# Substitutions in a nanobody designed against a STAS domain protein

The target was a STAS domain-containing protein from Balneolaceae.

Target sequence: MNIIDTHKEGQVLSVTIHSHFNLRTKNKIESRLTPGINKLTINLINCNFIDSEGVIFLHEWLKSGNDLLLKKPPPIFFEILEILELDDLWDLENIIIN

Starting nanobody, numbered sequentially along the chain: QVQLQESGGGLVQAGGSLRLSCAAAGRTDGIDDMGWFRQAPGKEREFVGTMVLSSGSTYYADSVKGRFIISRDNAKNTVYLQMNSLKPEDTAVYYCAAEVYDYDRKYYEDYWGQGTQVTVSS

Predicted structure:
């Protein structure tokens, strides 16, 4: 299931991903990114799967000069980040929150 | 366009049972999954469980596994949530949700019901 919960407030899109963060999830998030949004806050407490499409999307979001907060990413996220050689590029202390 | 309507909420004592229904109407031919979420006061909406309608496969949050059962009535486009061994922490507004493929736009959309209150008294 790729159902997401979203809330817009000001320039922030807040997203809760309930199981899978893959290409379908990315496309749903993108459809909710209206002009003026420059920050994503993504709650991953119940996300048990993330693939390279999800991680690449987040990387491209950061590369465009936008802000990102990730709440409780699963262990697989860090494995993919390392495989993609992004773990040293991201400011993890300021991106990841508990 | 899909419309979802929950029913069956109410007040029940701890240890009791309750059955929620979610009826889907409109362009229901694209419904991929139907499932349940809940939101307690002051908390974020959380996943409860889902059914893939093509296979009947079900998935549940750990907090409800073994207590909650999702079933369906394909003739009525209706999904049920049987809630057993209810606890005060199950008190919430319960929402039906559906993931639907839009054949005209060729992408997936999420639809939500209005919610039904479940209150479990100690």
């Amino acid at each position: 299931m790729n159902i997401i919960d979203t809330h817009k407030e000001g320039q922030v899109l807040s997203v809760t991903i309930h199981s899978h963060f893959n290409l379908r999830t990315k496309n749903k998030i993108e459809s909710r990114l209206t002009p003026g949004i420059n920050k994503l806050t993504i709650n991953l407490i119940n996300c048990n799967f993330i693939d390279s499409e999800g991680v690449i999307f987040l990387h491209e979001w950061l590369k465009s000069g936008n802000d990102l907060l990730l709440k409780k990413p699963p262990p697989i996220f860090f494995e993919i980040l390392e495989i993609l050689e992004l773990d040293d590029l991201w400011d993890l202390e300021n991106i990841i929150i508990n | 366009q899909v419309q979802l309507q929950e029913s069956g909420g109410g007040l029940v004592q701890a240890g009791g049972s309750l059955r929620l229904s979610c009826a889907a109407a409109g362009r229901t031919d694209g419904i991929d999954d139907m499932g349940w979420f809940r939101q307690a006061p002051g908390k974020e909406r959380e996943f409860v469980g889902t059914m893939v309608l093509s296979s009947g496969s079900t998935y549940y949050a750990d907090s409800v596994k073994g207590r909650f059962i999702i079933s369906r009535d394909n003739a009525k486009n209706t999904v049920y949530l049987q809630m057993n061994s209810l606890k005060p922490e199950d008190t919430a507004v319960y929402y039906c949700a559906a993931e639907v493929y839009d054949y005209d736009r060729k992408y997936y959309e999420d639809y939500w019901g209005q919610g039904t209150q479940v209150t479990v008294s100690s």

Nothing here was measured: every structure and every effect on binding came from a computational prediction.

## CDR1 and CDR3 beside the target's Arg24

The first mutant carried D32A in CDR1, where the binder's Asp32 formed a salt bridge with Arg24, a helical residue of the target. Predicted binding suffered, and the mutant could not be placed on the target with confidence. Alanine cannot pair with arginine, so the lost charge was the likely cause. The starting sequence remained the working design.

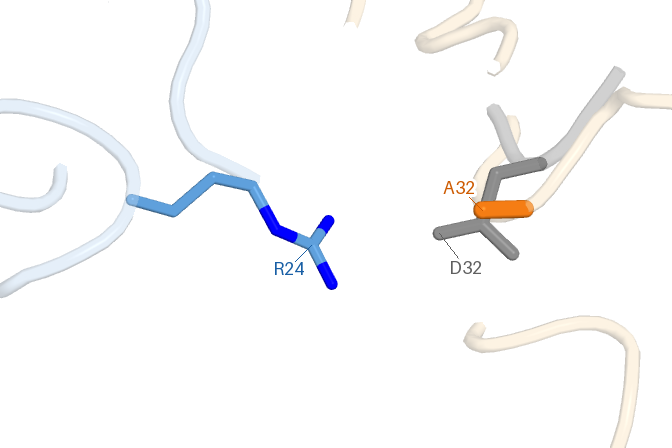
D32A beside the target's Arg24, with the old side chain in gray, the new one in orange and the target in blue. The close-ups each come from a single predicted structure, whose polar contacts are dashed; the description keeps to bonds found in a majority of the models.

In D33V/D110V, valine replaced two binder aspartates. Asp33 of CDR1 rested against the target's Met1, while Asp110 of CDR3 touched target Ile3 and Lys28, formed a salt bridge with that lysine and hydrogen-bonded to the backbone of Ile4. The mutant was predicted to be a far inferior binder, with no dependable pose. Valine could make neither of Asp110's polar interactions, but the damage could not be assigned to one substitution.

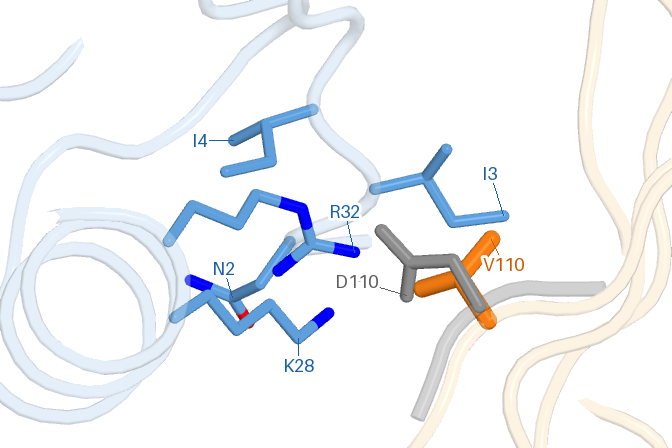
D110V, laid onto the earlier design's pose, with target Asn2, Ile3, Ile4, Lys28 and Arg32.

D33F changed only the aspartate that lay against the target's Met1. It greatly weakened predicted binding and left the pose uncertain. Although phenylalanine often packs well with methionine, this position may have needed a small polar residue or a negative charge near target Arg24.

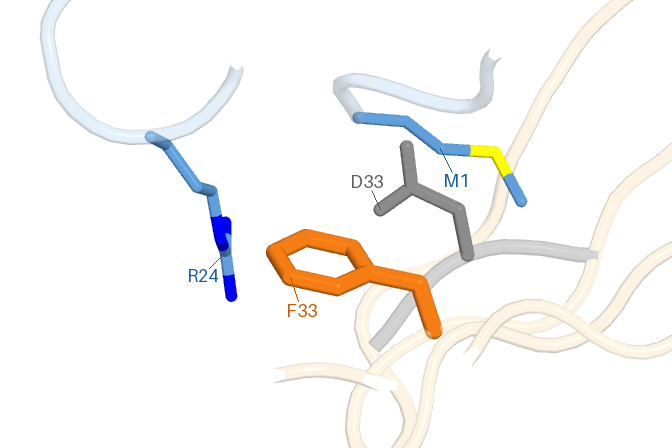
D33F with the target's Met1 and Arg24.

Y108E replaced a CDR3 tyrosine that both lay against and hydrogen-bonded to the target's Arg24. With it introduced, the computed affinity fell, and no reliable complex emerged. Glutamate offered a complementary charge, but apparently could not stand in for a broad ring against the arginine.

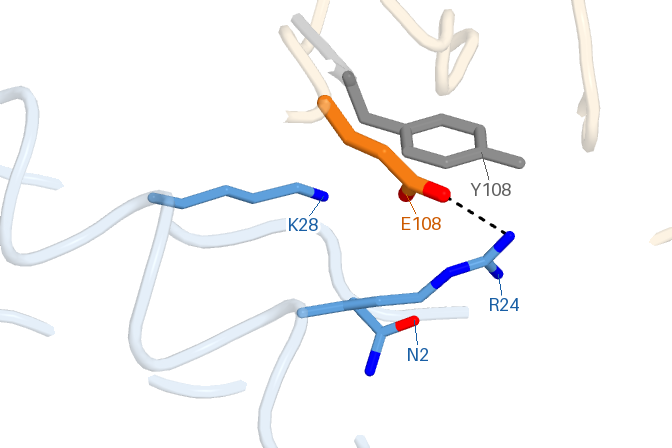
Y108E with the target's Asn2, Arg24 and Lys28.

G30S added a small polar side chain at a CDR1 position that had no consistent contact with the target. Predicted binding was essentially unaffected. Ser30 also stayed clear of the target, which probably explained the indifference, and the working design kept its glycine.

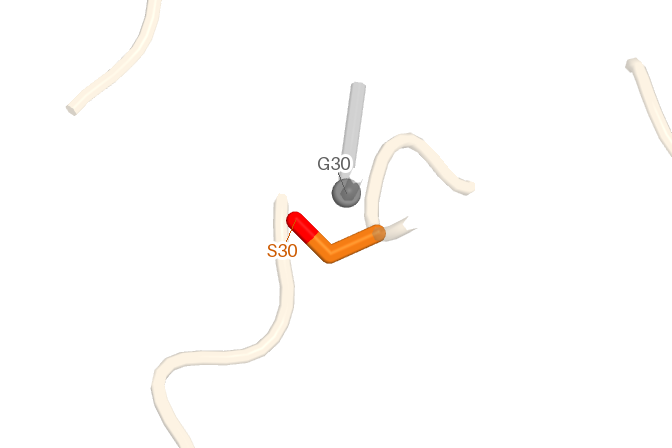
G30S, with no target residue close enough to be drawn.

Y108L exchanged the tyrosine on the target's Arg24 for an aliphatic side chain. This mutant proved a far poorer binder in the prediction and had no well-defined pose. Hydrophobicity alone thus seemed insufficient. An aromatic ring can stack against arginine's flat, charged guanidinium group, which neither leucine nor glutamate can do in the same way.

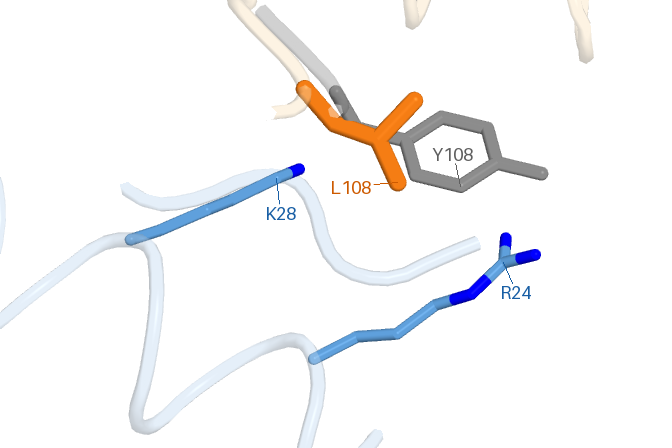
Y108L with the target's Arg24 and Lys28.

K106N/Y107D altered two neighboring CDR3 residues, neither of which touched the target consistently. Together the substitutions weakened predicted binding. Asn106 remained out of contact, and Asp107 only grazed the target's Asn27 and Ser31. The contacts did not explain the decline, and the starting sequence was still the working design.

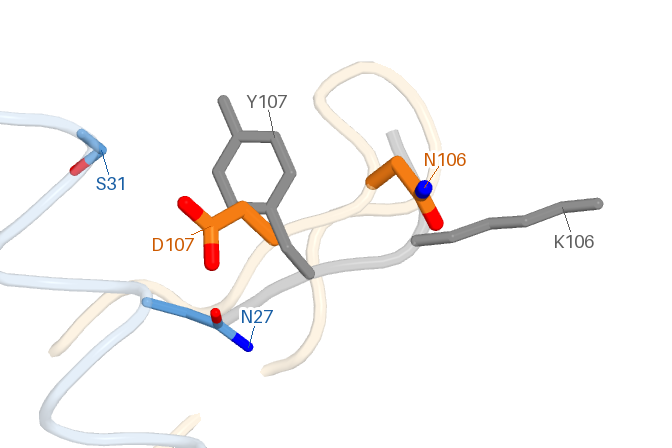
K106N/Y107D with the target's Asn27 and Ser31.

## CDR2 and the target's N-terminus

T50I changed a CDR2 threonine that packed against the target's Met1. With this substitution, the predicted affinity rose sharply. Ile50 kept the contact, and the binder's framework residue Phe47 now met Met1 as well. Isoleucine retains threonine's branched shape but is larger and lacks the hydroxyl, so it probably gave the methionine a more complete hydrophobic seat. The mutant became the working design.

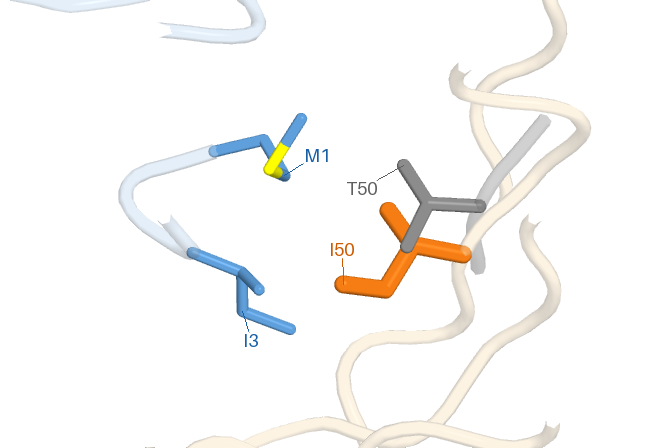
T50I with the target's Met1 and Ile3.

## CDR3 along the target's helical face

Y107F removed the hydroxyl from a CDR3 tyrosine that, in the new working design, rested on the target's Ser31. Predicted binding suffered badly. Phe107 made no lasting contact with the target. The hydroxyl may have helped position the ring in this version of the loop, although one lost contact hardly accounted for so large a drop. Tyr107 was retained.

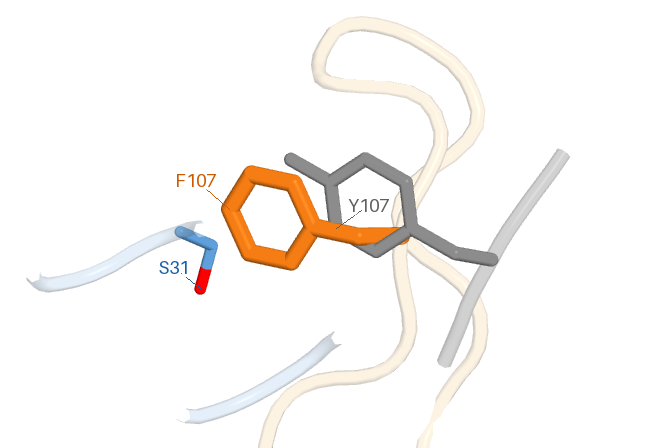
Y107F with the target's Ser31.

E99D shortened a CDR3 glutamate that packed against the target's Ile3, Arg24 and Lys28 and formed salt bridges with the latter two. The mutant was predicted to be a superior binder. Asp99 preserved both salt bridges and the Ile3 contact while giving up the packing against the two basic residues, and the binder's Ala97 gained a contact with Ile3. The shorter side chain may have held the same charge with less flexibility and allowed a closer fit. E99D joined T50I in the working design.

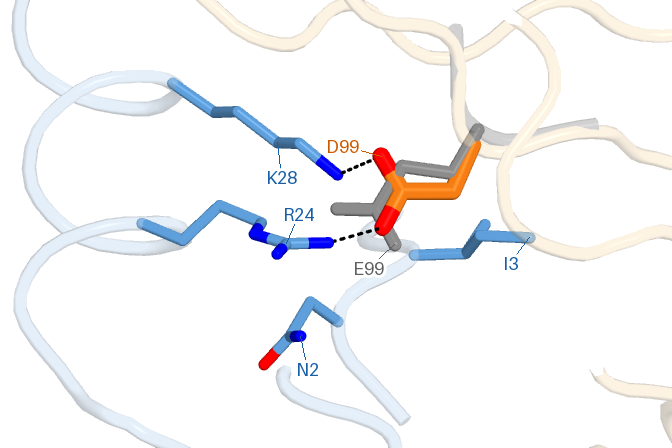
E99D with the target's Asn2, Ile3, Arg24 and Lys28.

Y107F/E109D came next. In the working design, Tyr107 no longer had a consistent target contact, and the binder's Glu109 only brushed target Lys28. The pair strengthened predicted binding. Phe107 settled against target Ser31 and Asp109 formed a salt bridge with target Arg32, although the binder's Tyr108 lost its hydrogen bond to Arg24.

The new salt bridge was an attractive explanation, since Y107F alone had been harmful. However, that result came before E99D, and E109D was not tested alone, so neither substitution could take the credit. Both were carried into the working design.

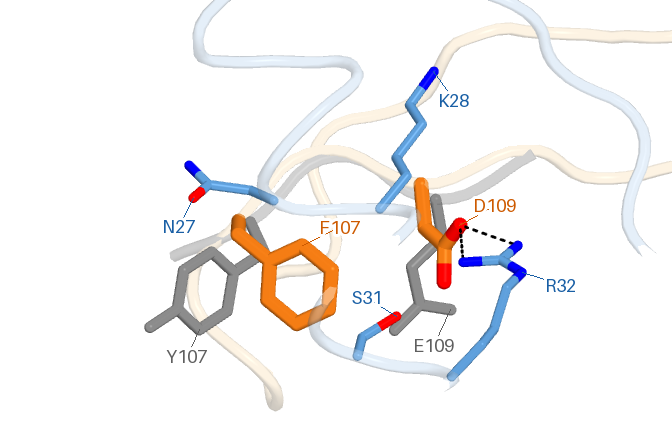
Y107F/E109D with the target's Asn27, Lys28, Ser31 and Arg32.

## Hydrophobic and charged contacts across CDR2 and CDR3

Y108I/D110Y replaced the binder's tyrosine on target Arg24, along with the aspartate that engaged target Ile3, Lys28 and the Ile4 backbone. With both introduced, the computed affinity fell steeply, and the mutant found no convincing pose. Loss of the ring at 108, loss of the charge at 110 or crowding by the new tyrosine could each have contributed. The working design was unchanged.

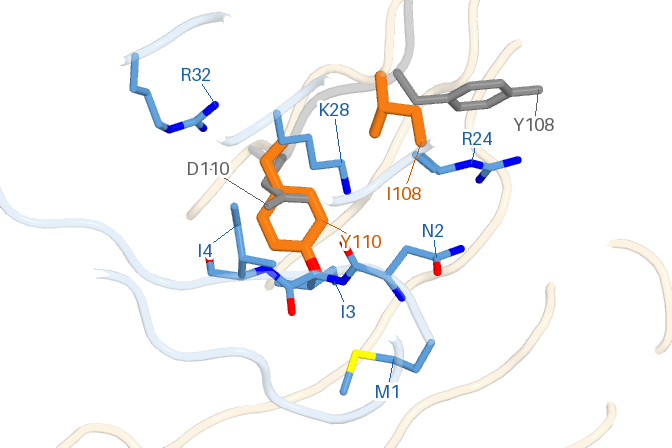
Y108I/D110Y, laid onto the earlier design's pose, with target residues including Ile3, Ile4, Arg24 and Lys28.

I50T restored the original threonine in place of the isoleucine that lay against the target's Met1. Predicted binding deteriorated greatly. Thr50 still touched Met1, but a hydrogen bond from the binder's framework Glu44 to target Thr16 disappeared. The reversion suggested that the quality of the hydrophobic packing mattered even after CDR3 had changed, and that it helped seat more distant parts of the binder. Ile50 stayed.

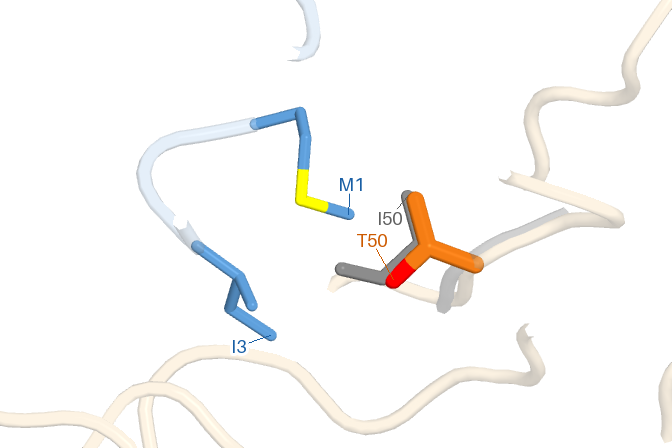
I50T with the target's Met1 and Ile3.

Y108Q/D109I changed two adjacent binder residues, the tyrosine lying on target Arg24 and the aspartate paired with target Arg32. The result was a much inferior binder in the prediction, with no trustworthy placement on the target. Each arginine had lost a suitable partner, which probably explained the decline, though the two effects could not be separated. Neither substitution was kept.

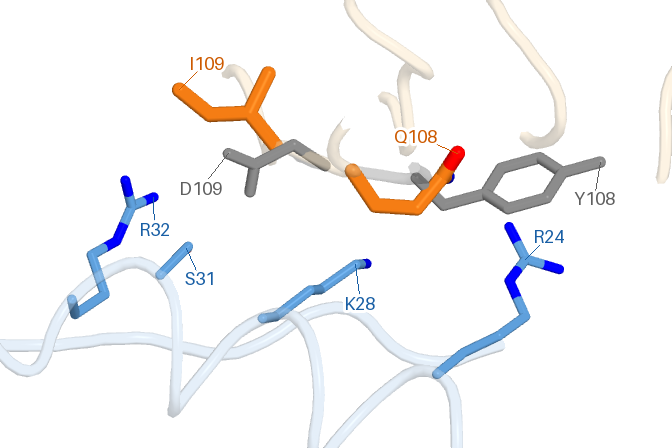
Y108Q/D109I with the target's Arg24, Lys28, Ser31 and Arg32.

D99P replaced the binder aspartate that touched target Ile3 and bridged target Arg24 and Lys28. It severely weakened predicted binding, and the pose became uncertain. Both glutamate and aspartate had supported the two salt bridges, whereas proline had no charge to offer. Its constrained backbone may also have distorted the base of CDR3. Asp99 was retained.

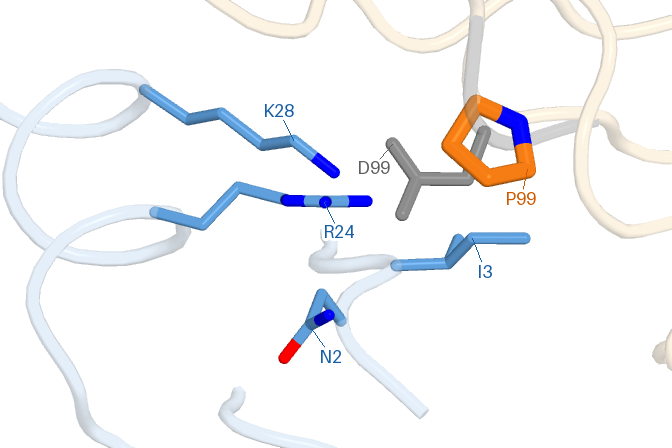
D99P, laid onto the earlier design's pose, with target Asn2, Ile3, Arg24 and Lys28.

D109Q put a longer, neutral side chain in place of the binder aspartate paired with target Arg32. The modelled affinity dropped sharply. Gln109 made only a glancing contact with target Lys28, and the hydrogen bond between binder Glu44 and target Thr16 was lost. Glutamate at this position had behaved similarly, grazing Lys28 without pairing with Arg32, so the bridge seemed to need a short side chain as well as a negative charge. The working design kept Asp109.

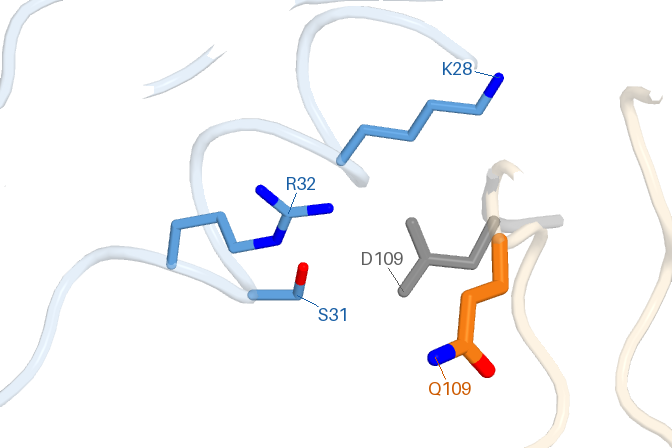
D109Q with the target's Lys28, Ser31 and Arg32.

Y108E was then made in the working design, where Tyr108 packed against the target's Arg24 without hydrogen-bonding to it. Predicted binding suffered heavily. Glu108 did lie against Arg24 and even formed a salt bridge with it, but three binder contacts were lost elsewhere: Glu44 with target Thr16, Ala97 with target Ile3 and Phe107 with target Ser31. The arginine already had the binder's Asp32 and Asp99 as partners, so a third acid probably added little, while the ring may have helped hold CDR3 in shape. The substitution was not kept.

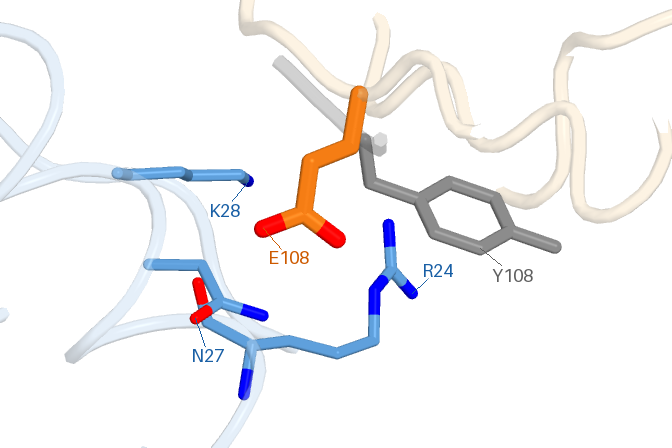
Y108E with the target's Arg24, Asn27 and Lys28.

## The assembled interface

The best design overall carried T50I/E99D/Y107F/E109D. It was predicted to bind far better than the starting nanobody, and its interface was modelled with confidence.

Final sequence: QVQLQESGGGLVQAGGSLRLSCAAAGRTDGIDDMGWFRQAPGKEREFVGIMVLSSGSTYYADSVKGRFIISRDNAKNTVYLQMNSLKPEDTAVYYCAADVYDYDRKFYDDYWGQGTQVTVSS

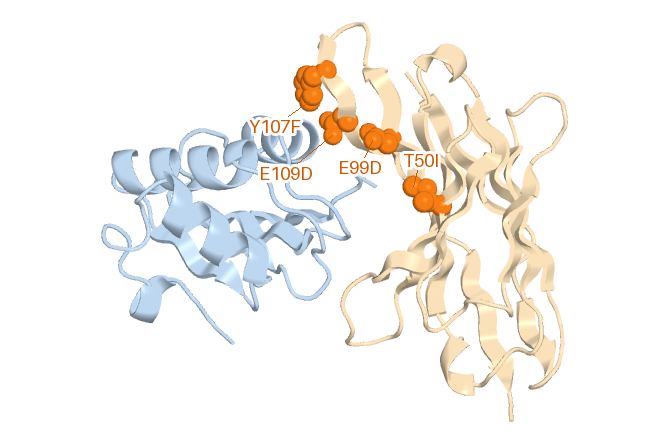
The final complex, with the target in pale blue, the binder in pale orange and the side chains that differ from the start as orange spheres.

The predictions favored hydrophobic cover for the target's N-terminal residues. The binder's Phe37, Phe47 and Ile50 packed against Met1, with isoleucine strongly preferred to threonine at 50, while its Phe37, Ala97 and Trp112 helped cover Ile3. Two polar framework residues, never varied, extended the interface: Glu44 hydrogen-bonded to target Thr16 and Asn43, and Arg45 paired with target Asp5.

On the target's basic helical face, the predictions favored short acids in particular places. The binder's Asp32 met Arg24, Asp99 bridged Arg24 and Lys28, and Asp109 met Arg32. Asp110 engaged Lys28 and the Ile4 backbone, although it was changed only alongside other positions. Binder position 108 favored tyrosine against Arg24 over every replacement tried, apparently more for its ring than for its hydrogen bond. Phenylalanine at 107 was favorable only in a design that also had Asp99 and Asp109.

The changes to avoid, by these predictions, were neutralizing the paired acids, placing a bulky hydrophobic residue at binder position 33, returning a polar threonine to 50 and trading the ring at 108 for an aliphatic or acidic side chain, even one able to form a salt bridge.